The target was the 3-hydroxymyristoyl/3-hydroxydecanoyl-(acyl carrier protein) dehydratase from Ruminobacter.

Target sequence: MNLPDFGKSEVSENSLRIQARFPEKLDWFNGHFEYRKIFPGVGQLYVISRLAEKFFGINLNTDGVSFDTVKYNHMIFPETEAVISISVGNGSLSFVIADASDESMIYSQGKISFGK

Starting minibinder, 94 residues: MPRRKRKRLIFTIDIEEEDDNLTLTLKIYSEGPGFDTLLDLAPKAADGEGFEEVAMDALKKLKEKGRRELIITRTLTDKDGNEWTVTYILRLQN

Folding the sequences together gives this model.
């Protein structure tokens, strides 16, 4: 298993807001981190790429994709319930992963440019 | 003289430590394709399996040496046989 459990989604042409729970059984938690399981930042980018393809038809496995700035503010632990927000426009995708109970708590955020 | 050009992949990670939390700011420069190649090469370029482990290991080394920047570079081959120079640039911000 390499994707979170997705819940309710709100979708428009240019935006997605989707609930996600990160169950401990996800393969991403294995071997990460020595003292405490975390959902690694690499895995978070993988999740964003899958959502981008599913909801917007954006293929991030091509040339011309770049990660402008990605900020990891807080580690995602097993059983975290989050909300993932994605906005698309002007050849880029912005994302935020926030806590579902307190959306001012940001786990990560970033911008991915594509189509160059 | 014919030359095999290595592609460059550079992860710049600015590390900010506040109390018991690490904030990582990541920029990625890549001369090559695709998200899958990035996922393949990132853990191979450092002793950690992800950005957080790489950053924590770097933090320990930087504190021990009293330095604010660590650069880790390796030559790696991706799953399609392309050669890469993969670099982590790890910088303390506080």
């Amino acid at each position: 298993m390499n994707l979170p459990d997705f819940g309710k989604s709100e979708v428009s042409e240019n935006s997605l807001r989707i609930q996600a729970r990160f169950p401990e059984k996800l393969d991403w938690f294995n071997g990460h981190f020595e003292y405490r399981k975390i959902f690694p930042g690499v895995g978070q980018l993988y999740v964003i790429s899958r959502l981008a393809e599913k909801f917007f038809g954006i293929n991030l496995n091509t040339d011309g994709v770049s990660f402008d700035t990605v900020k990891y503010n807080h580690m995602i632990f097993p059983e975290t319930e989050a909300v993932i927000s994605i906005s698309v426009g002007n050849g880029s995708l912005s994302f935020v992963i926030a806590d579902a109970s307190d959306e001012s708590m940001i786990y990560s955020q970033g911008k991915i440019s594509f189509g160059k | 003289m014919p030359r095999r050009k290595r592609k460059r992949l550079i992860f710049t990670i600015d590390i900010e430590e506040e109390d018991d939390n690490l904030t990582l700011t990541l920029k990625i420069y890549s001369e090559g394709p695709g998200f899958d190649t990035l996922l393949d090469l990132a853990p191979k370029a450092a002793d950690g399996e992800g950005f957080e482990e790489v950053a924590m290991d770097a933090l320990k080394k930087l504190k021990e040496k009293g330095r604010r920047e660590l650069i880790i570079t390796r030559t790696l081959t991706d799953k399609d046989g392309n050669e890469w120079t993969v670099t982590y640039i790890l910088r303390l911000q506080n």

All structures and outcomes here were computed predictions rather than measurements.

The first design made the edit L24→D in strand 2 of the starting binder, which served as the template, the best design so far. The short version for L24→D: likely worse binding. Binder L24 had hydrogen-bonded to target Y72, backbone to backbone, and also packed against it. Aspartate kept the bond but lost the packing, and a new contact between binder T23 and target N73 did not compensate. A short, charged side chain probably made a poor neighbour for the aromatic ring. The template kept L24.

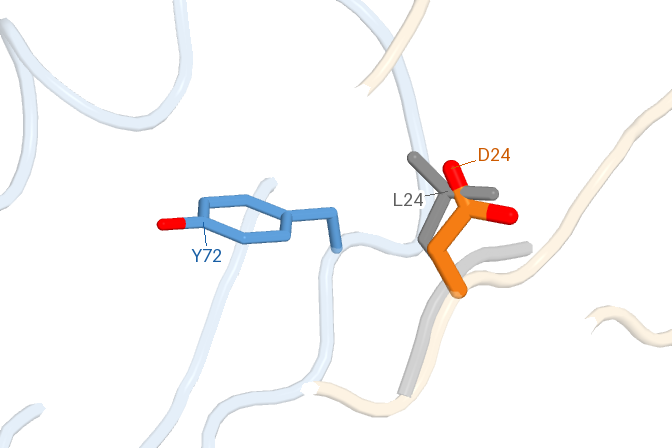
Binder edit L24→D beside target Y72, with the old side chain in gray, the new one in orange and the target in blue. Only one of the repeated predictions is pictured each time, with dashes for its possible hydrogen bonds; only those that persist from model to model count as bonds in the text.

The next design combined L26→F and K27→R in strand 2 with E49→R in a loop. Here the edits sharply lowered predicted binding, and none was kept. Binder F26 still lay against target V70 and Y72 but lacked the backbone hydrogen bond that L26 had made with V70. Binder R27 settled against target D68, while position 49 had no lasting contact in either form. The bulkier ring may have pried the paired strands apart, although the edits were not tested separately.

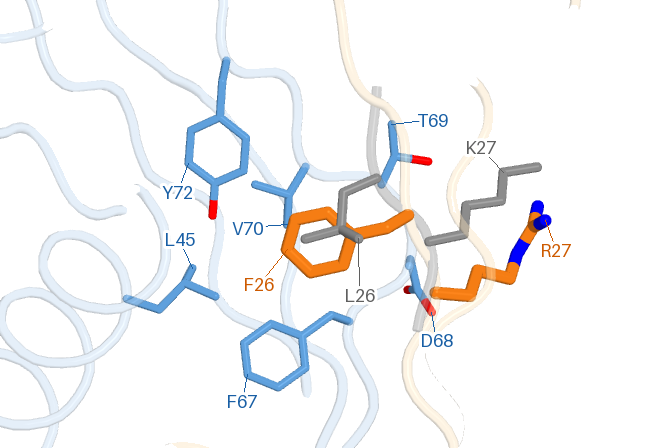
L26→F and K27→R with target L45, F67, D68, T69, V70 and Y72.

F51→Y added a hydroxyl to a ring in binder helix 2. Its effect on predicted binding was strongly negative. Tyrosine touched the same target residues as phenylalanine, G41, V42 and Y72, but neighbouring binder E52 lost its contact with target P40. This largely nonpolar site may have lacked either the room or a hydrogen-bond partner for the hydroxyl. F51 stayed.

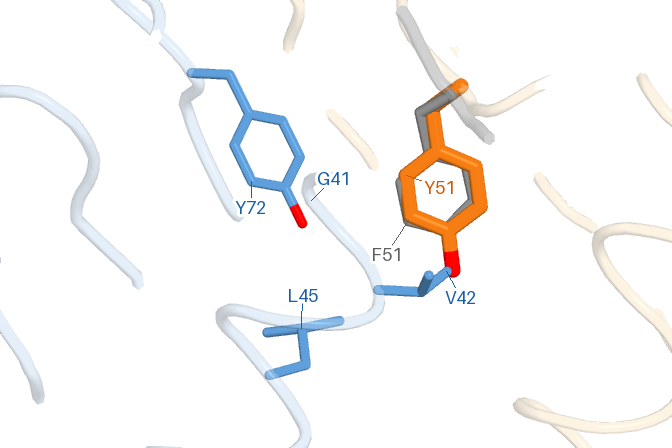
F51→Y among target G41, V42, L45 and Y72.

The F35→Y design, edited in helix 1, brought no predicted gain or loss. Binder Y35 retained the backbone hydrogen bond with target L60 and the packing against S49, L60 and F67. It gave up target L45 and a hydrogen bond to N61, resting against Y46 and N61 instead. This site apparently allowed the ring to adjust to a hydroxyl. The template was unchanged.

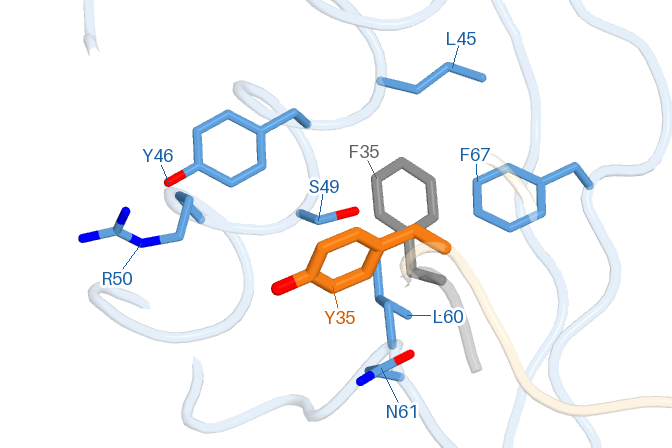
F35→Y with target L45, Y46, S49, R50, L60, N61 and F67.

L38→F placed an aromatic ring one turn further along helix 1. The short version: likely no change in binding. Both side chains leaned on target F67, and the larger one found no additional partner, so the extra bulk seemed to be tolerated without being useful. The edit was not carried forward.

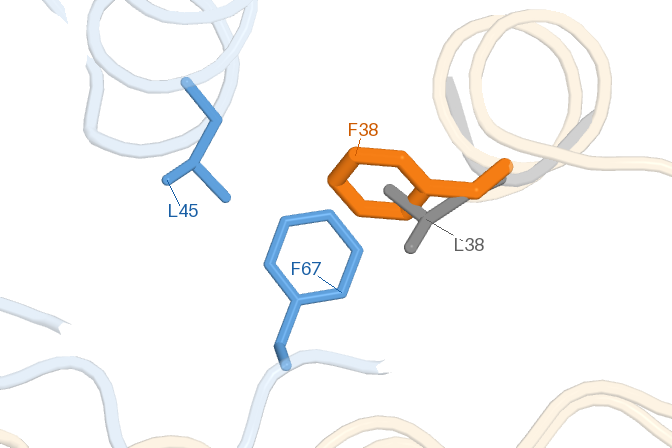
L38→F near target L45 and F67.

L26→I moved the branch point of a side chain in strand 2. Here the edit kept predicted binding steady. Binder I26 lost its packing against target V70 but preserved the backbone hydrogen bond to it, along with the contact to Y72. Set beside the earlier design containing F26, this suggested that the strand pairing mattered more than side-chain contact with target V70. The template retained L26.

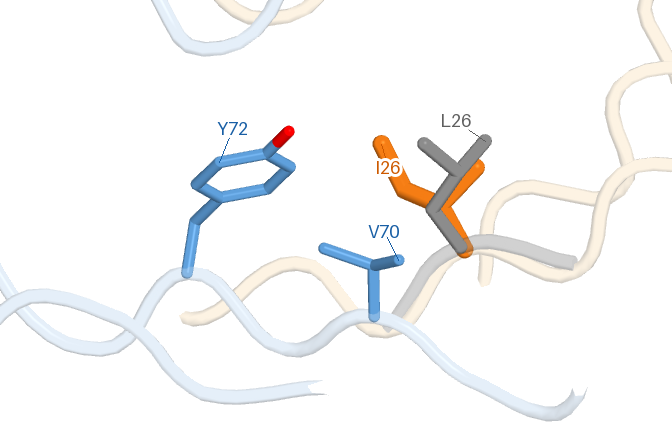
L26→I beside target V70 and Y72.

F51→V replaced the helix 2 ring with a small, branched side chain. The effect on modelled binding was negative and large. Where binder F51 had reached target G41, V42 and Y72, valine only grazed V42. Contacts appeared elsewhere, from binder K27, L38 and L39 to target D68, V42 and W28 respectively, without making up the loss. Valine was presumably too short to fill the site, and the edit was discarded.

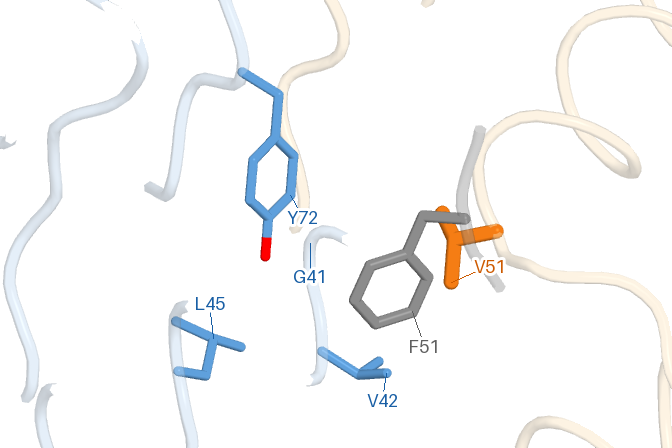
F51→V with target G41, V42, L45 and Y72.

The design carrying L24→Y in strand 2 with F35→N and L39→F in helix 1 was dropped, as it was predicted to bind far worse. Binder Y24 preserved the contacts with target Y72, and binder F39 added target L45 and S49 to its partners V42 and Y46. Binder N35 hydrogen-bonded to target L60 and N61 but no longer reached L45, S49 or F67. Losing nonpolar bulk at position 35 was a plausible cause, though crowding by binder F39 could not be excluded.

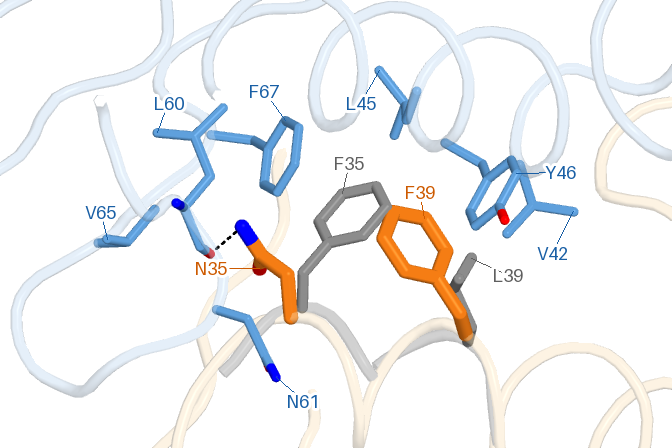
F35→N and L39→F with target V42, L45, Y46, L60, N61, V65 and F67.

L24→Y was then made alone. In short, binding was likely unchanged, and so the template stood. Tyrosine maintained both the backbone bond and the packing with target Y72. Binder L22 gained contact with target M75 and binder T23 bonded to the backbone of target N73, while binder F51 lost touch with target Y72. The result pointed to the helix 1 edits as the likelier source of the preceding loss.

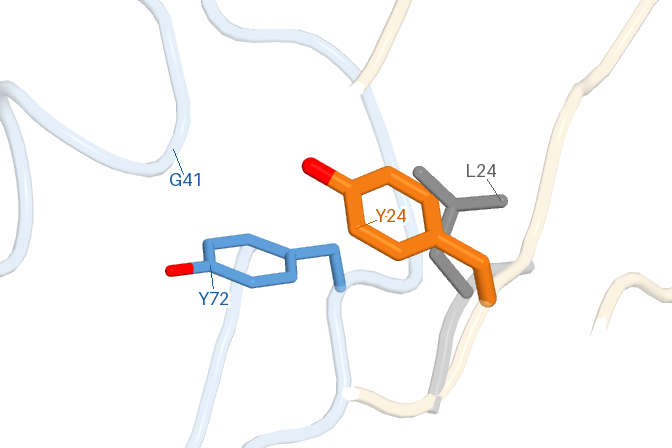
L24→Y near target G41 and Y72.

G34→H added a side chain to the binder loop before helix 1. Here expected binding held steady. Glycine had only brushed target L60, N61 and T62, and histidine made just a glancing contact with N61. Neither engaged that target loop firmly, which probably explained the indifference. The edit was set aside.

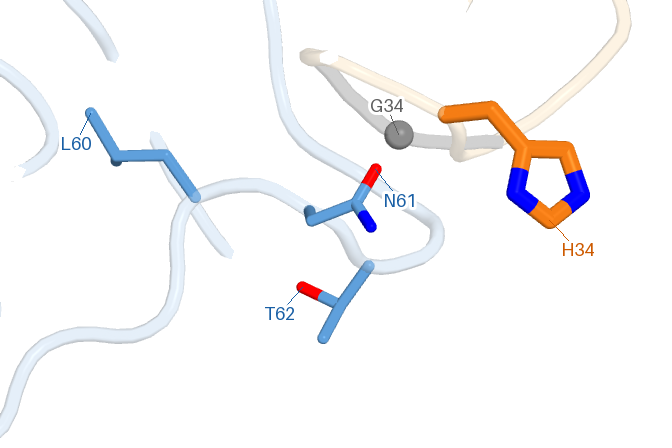
G34→H beside target L60, N61 and T62.

L38→P put a proline into helix 1. Its effect on computed binding was severely negative. Proline still touched target F67, but the binder shifted on the target. Binder F35 lost target L45 and S49, and binder D36 lost its backbone hydrogen bond to target N61. New contacts from binder L39 to target F67 and binder A42 to target V42 did not offset this. Proline lacks the amide hydrogen used in helical bonding, so it may have distorted the helix and displaced its neighbours. It was not kept.

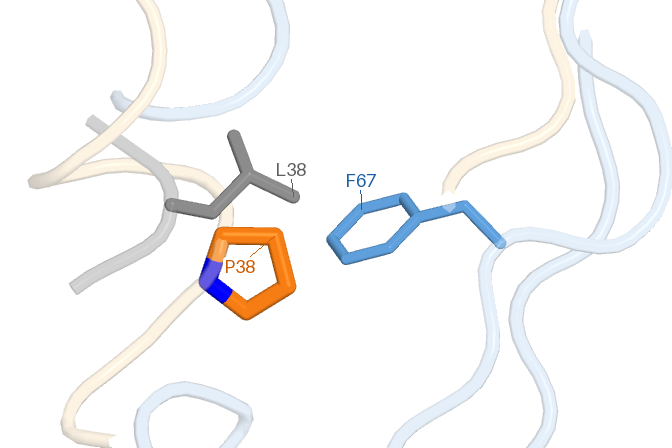
L38→P next to target F67.

The F51→M design, edited in helix 2, was dropped for weaker predicted binding. Methionine merely skimmed target G41 and Y72 and lost V42. The penalty was smaller than with valine or tyrosine, perhaps because a long, flexible, nonpolar chain could partly occupy the site without introducing a hydroxyl. None of these replacements matched phenylalanine.

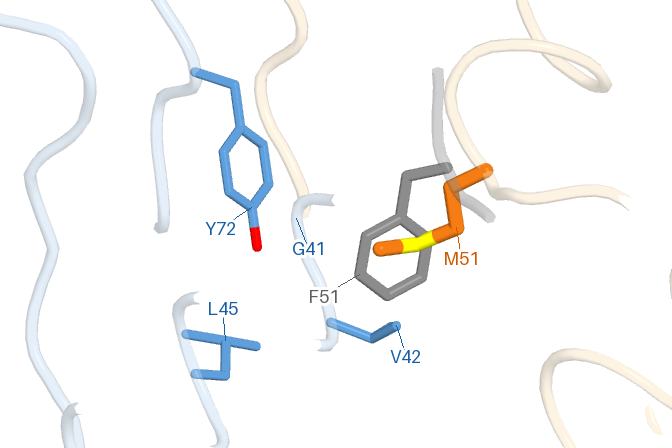
F51→M among target G41, V42, L45 and Y72.

G34→I gave the loop before helix 1 a branched hydrophobic residue. The short version for G34→I: likely no change in binding. Unlike glycine, isoleucine packed against target V65 and F67, and binder P33 gained target T62. However, binder L38 traded target F67 for V42, and binder L39 came away from target V42 and Y46. Gains in the loop appeared to be cancelled by losses along the helix, and the template kept G34.

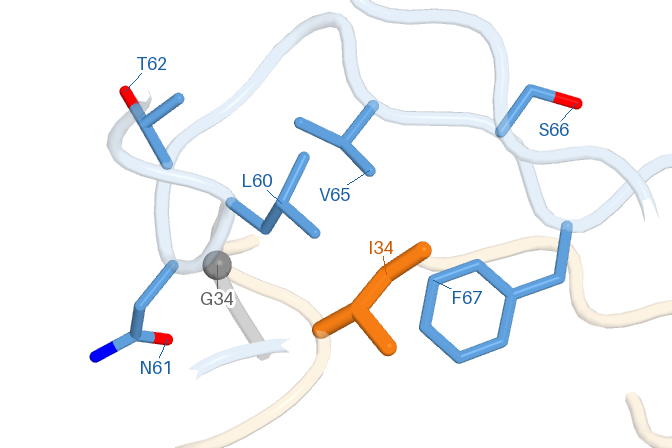
G34→I with target L60, N61, T62, V65, S66 and F67.

L38→I exchanged a helix 1 leucine for its isomer. Here the edit raised predicted binding, and this design became the template. Binder I38 touched target F67 more lightly than leucine had, while adjacent binder L39 gained a contact with target L45. The edited residue's own contacts did not explain the improvement. Its different shape may have let the helix seat L39 more fully.

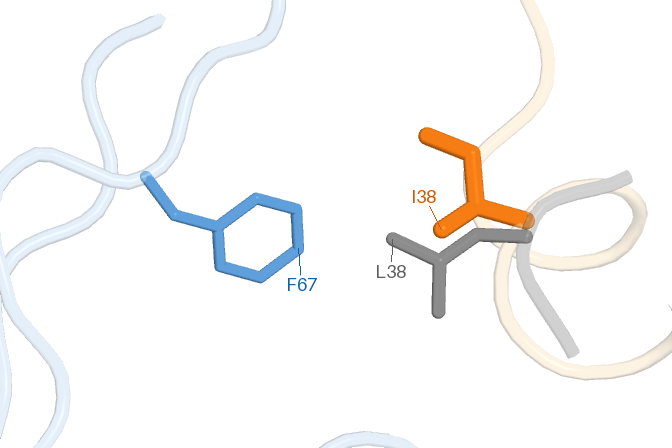
L38→I next to target F67.

On the new template, F35→L in helix 1 was combined with the loop edits P33→A and E49→K. Their joint effect on predicted binding was positive, and all were carried forward. Binder L35 held on to target L45, L60 and F67 and the backbone bond with L60. It lacked the contacts with target S49 and I112 and the bond to N61 that phenylalanine had made in the template.

Binder A33 gave up proline's contact with target D63, and binder K49 had no stable partner. Hydrogen bonds from binder D36 to target N61 and from binder E53 to the backbone of target F33 also disappeared. These losses did not explain the gain, and no single edit could be credited, but an aromatic ring at position 35 was evidently dispensable.

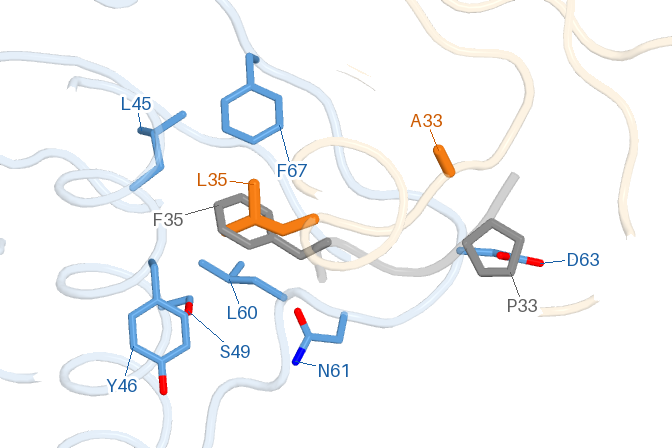
F35→L and P33→A with target L45, Y46, S49, L60, N61, D63 and F67.

The P43→L design, edited further along helix 1, was a keeper: it was predicted to bind better and became the template. Binder P43 had made no consistent contact, whereas leucine reached target V42, already a partner of binder L39 and F51. Binder M56 also gained target Y35. The benefit could have come from fuller hydrophobic cover of target V42, from a more regular helix without the proline, or from both.

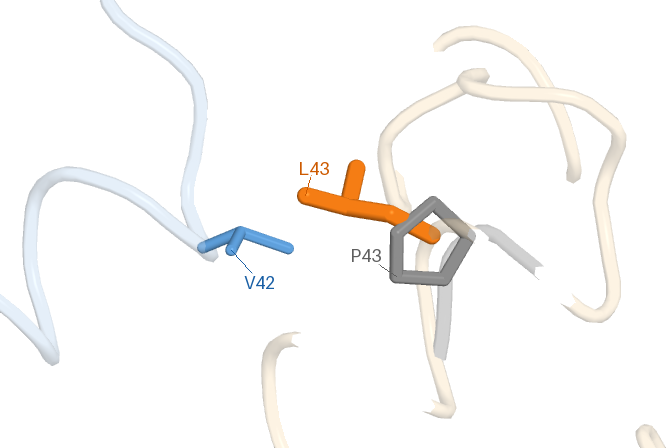
P43→L beside target V42.

E53→W replaced an acidic side chain in helix 2 with a large aromatic one. The short version: binding likely stayed the same. Glutamate had rested against target H32 and F33, while tryptophan kept H32, left F33 and spread over target Y35, I38 and P40. Binder K49 gained target H32, but binder M56 lost target F33. Uncovering that ring may have offset the broader contact, and the edit was not adopted.

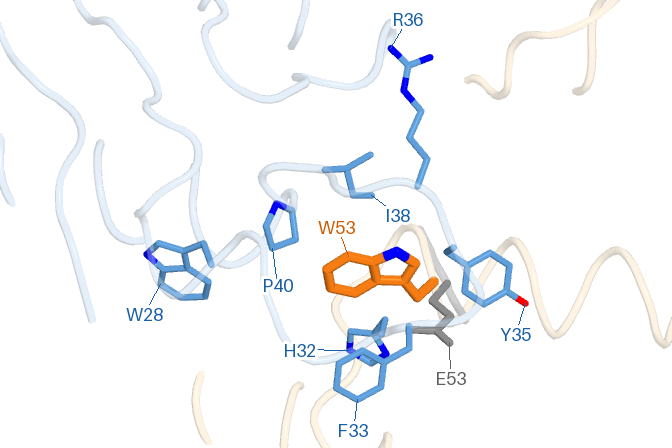
E53→W with target W28, H32, F33, Y35, R36, I38 and P40.

G32→S added a small polar side chain to the loop before helix 1. Here modelled binding remained level. Glycine had scarcely reached target D63, whereas serine both touched it and hydrogen-bonded to it. Elsewhere, binder M56 lost target Y35. That loss, or competition from water for the new bond, may have left no net benefit. The template kept G32.

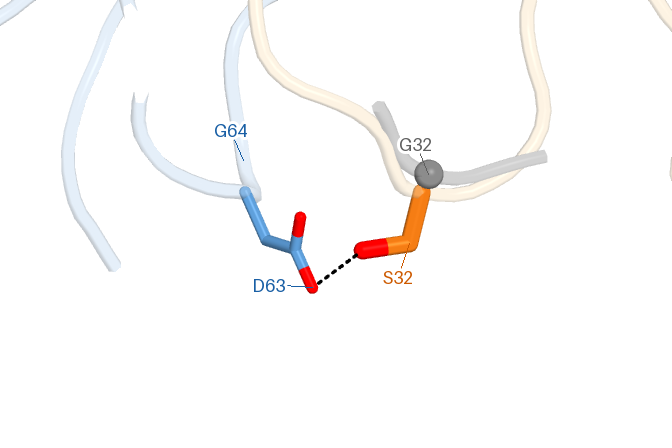
G32→S near target D63 and G64.

The best design overall was the template carrying P33→A, F35→L, L38→I, P43→L and E49→K. It was predicted to bind far better than the starting design, and its interface was modelled with confidence.

Final sequence: MPRRKRKRLIFTIDIEEEDDNLTLTLKIYSEGAGLDTILDLALKAADGKGFEEVAMDALKKLKEKGRRELIITRTLTDKDGNEWTVTYILRLQN

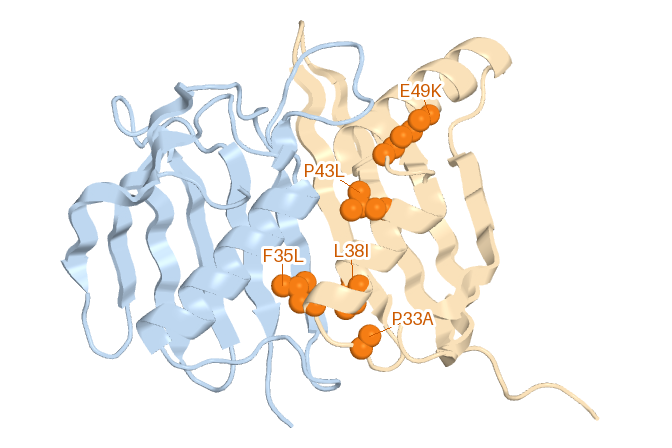
The whole final complex, with the target in pale blue, the binder in pale orange and side chains that differ from the start as orange spheres.

The predictions favored a binder that paired a strand with the target's strand and covered the adjacent nonpolar surface with helices. In strand 2, binder L24 and L26 made backbone hydrogen bonds with target Y72 and V70. Both positions suited side chains able to pack against Y72 while preserving that pairing, with tyrosine tolerated at 24 and isoleucine at 26.

Helix 1 did best with medium-sized aliphatic residues. In the final model, binder L35 met target S49, L60 and F67, binder I38 joined I28 against target F67, binder L39 covered target V42, L45 and Y46, and binder L43 added to the cover of V42. In helix 2, position 51 favored phenylalanine over every alternative tried, facing target G41, V42 and Y72. Beside it, binder E52 bonded to the backbone of target G41, and binder E53 and M56 lay against the target loop around F33.

The predictions argued against aspartate at binder position 24, proline in helix 1, and a smaller or hydroxyl-bearing side chain at 51. Less certainly, since they came only alongside other edits, a bulky ring at 26 and a small polar residue at 35 were also disfavored. Extra contacts from binder positions 32, 34 and 53 brought no predicted advantage when packing was lost elsewhere.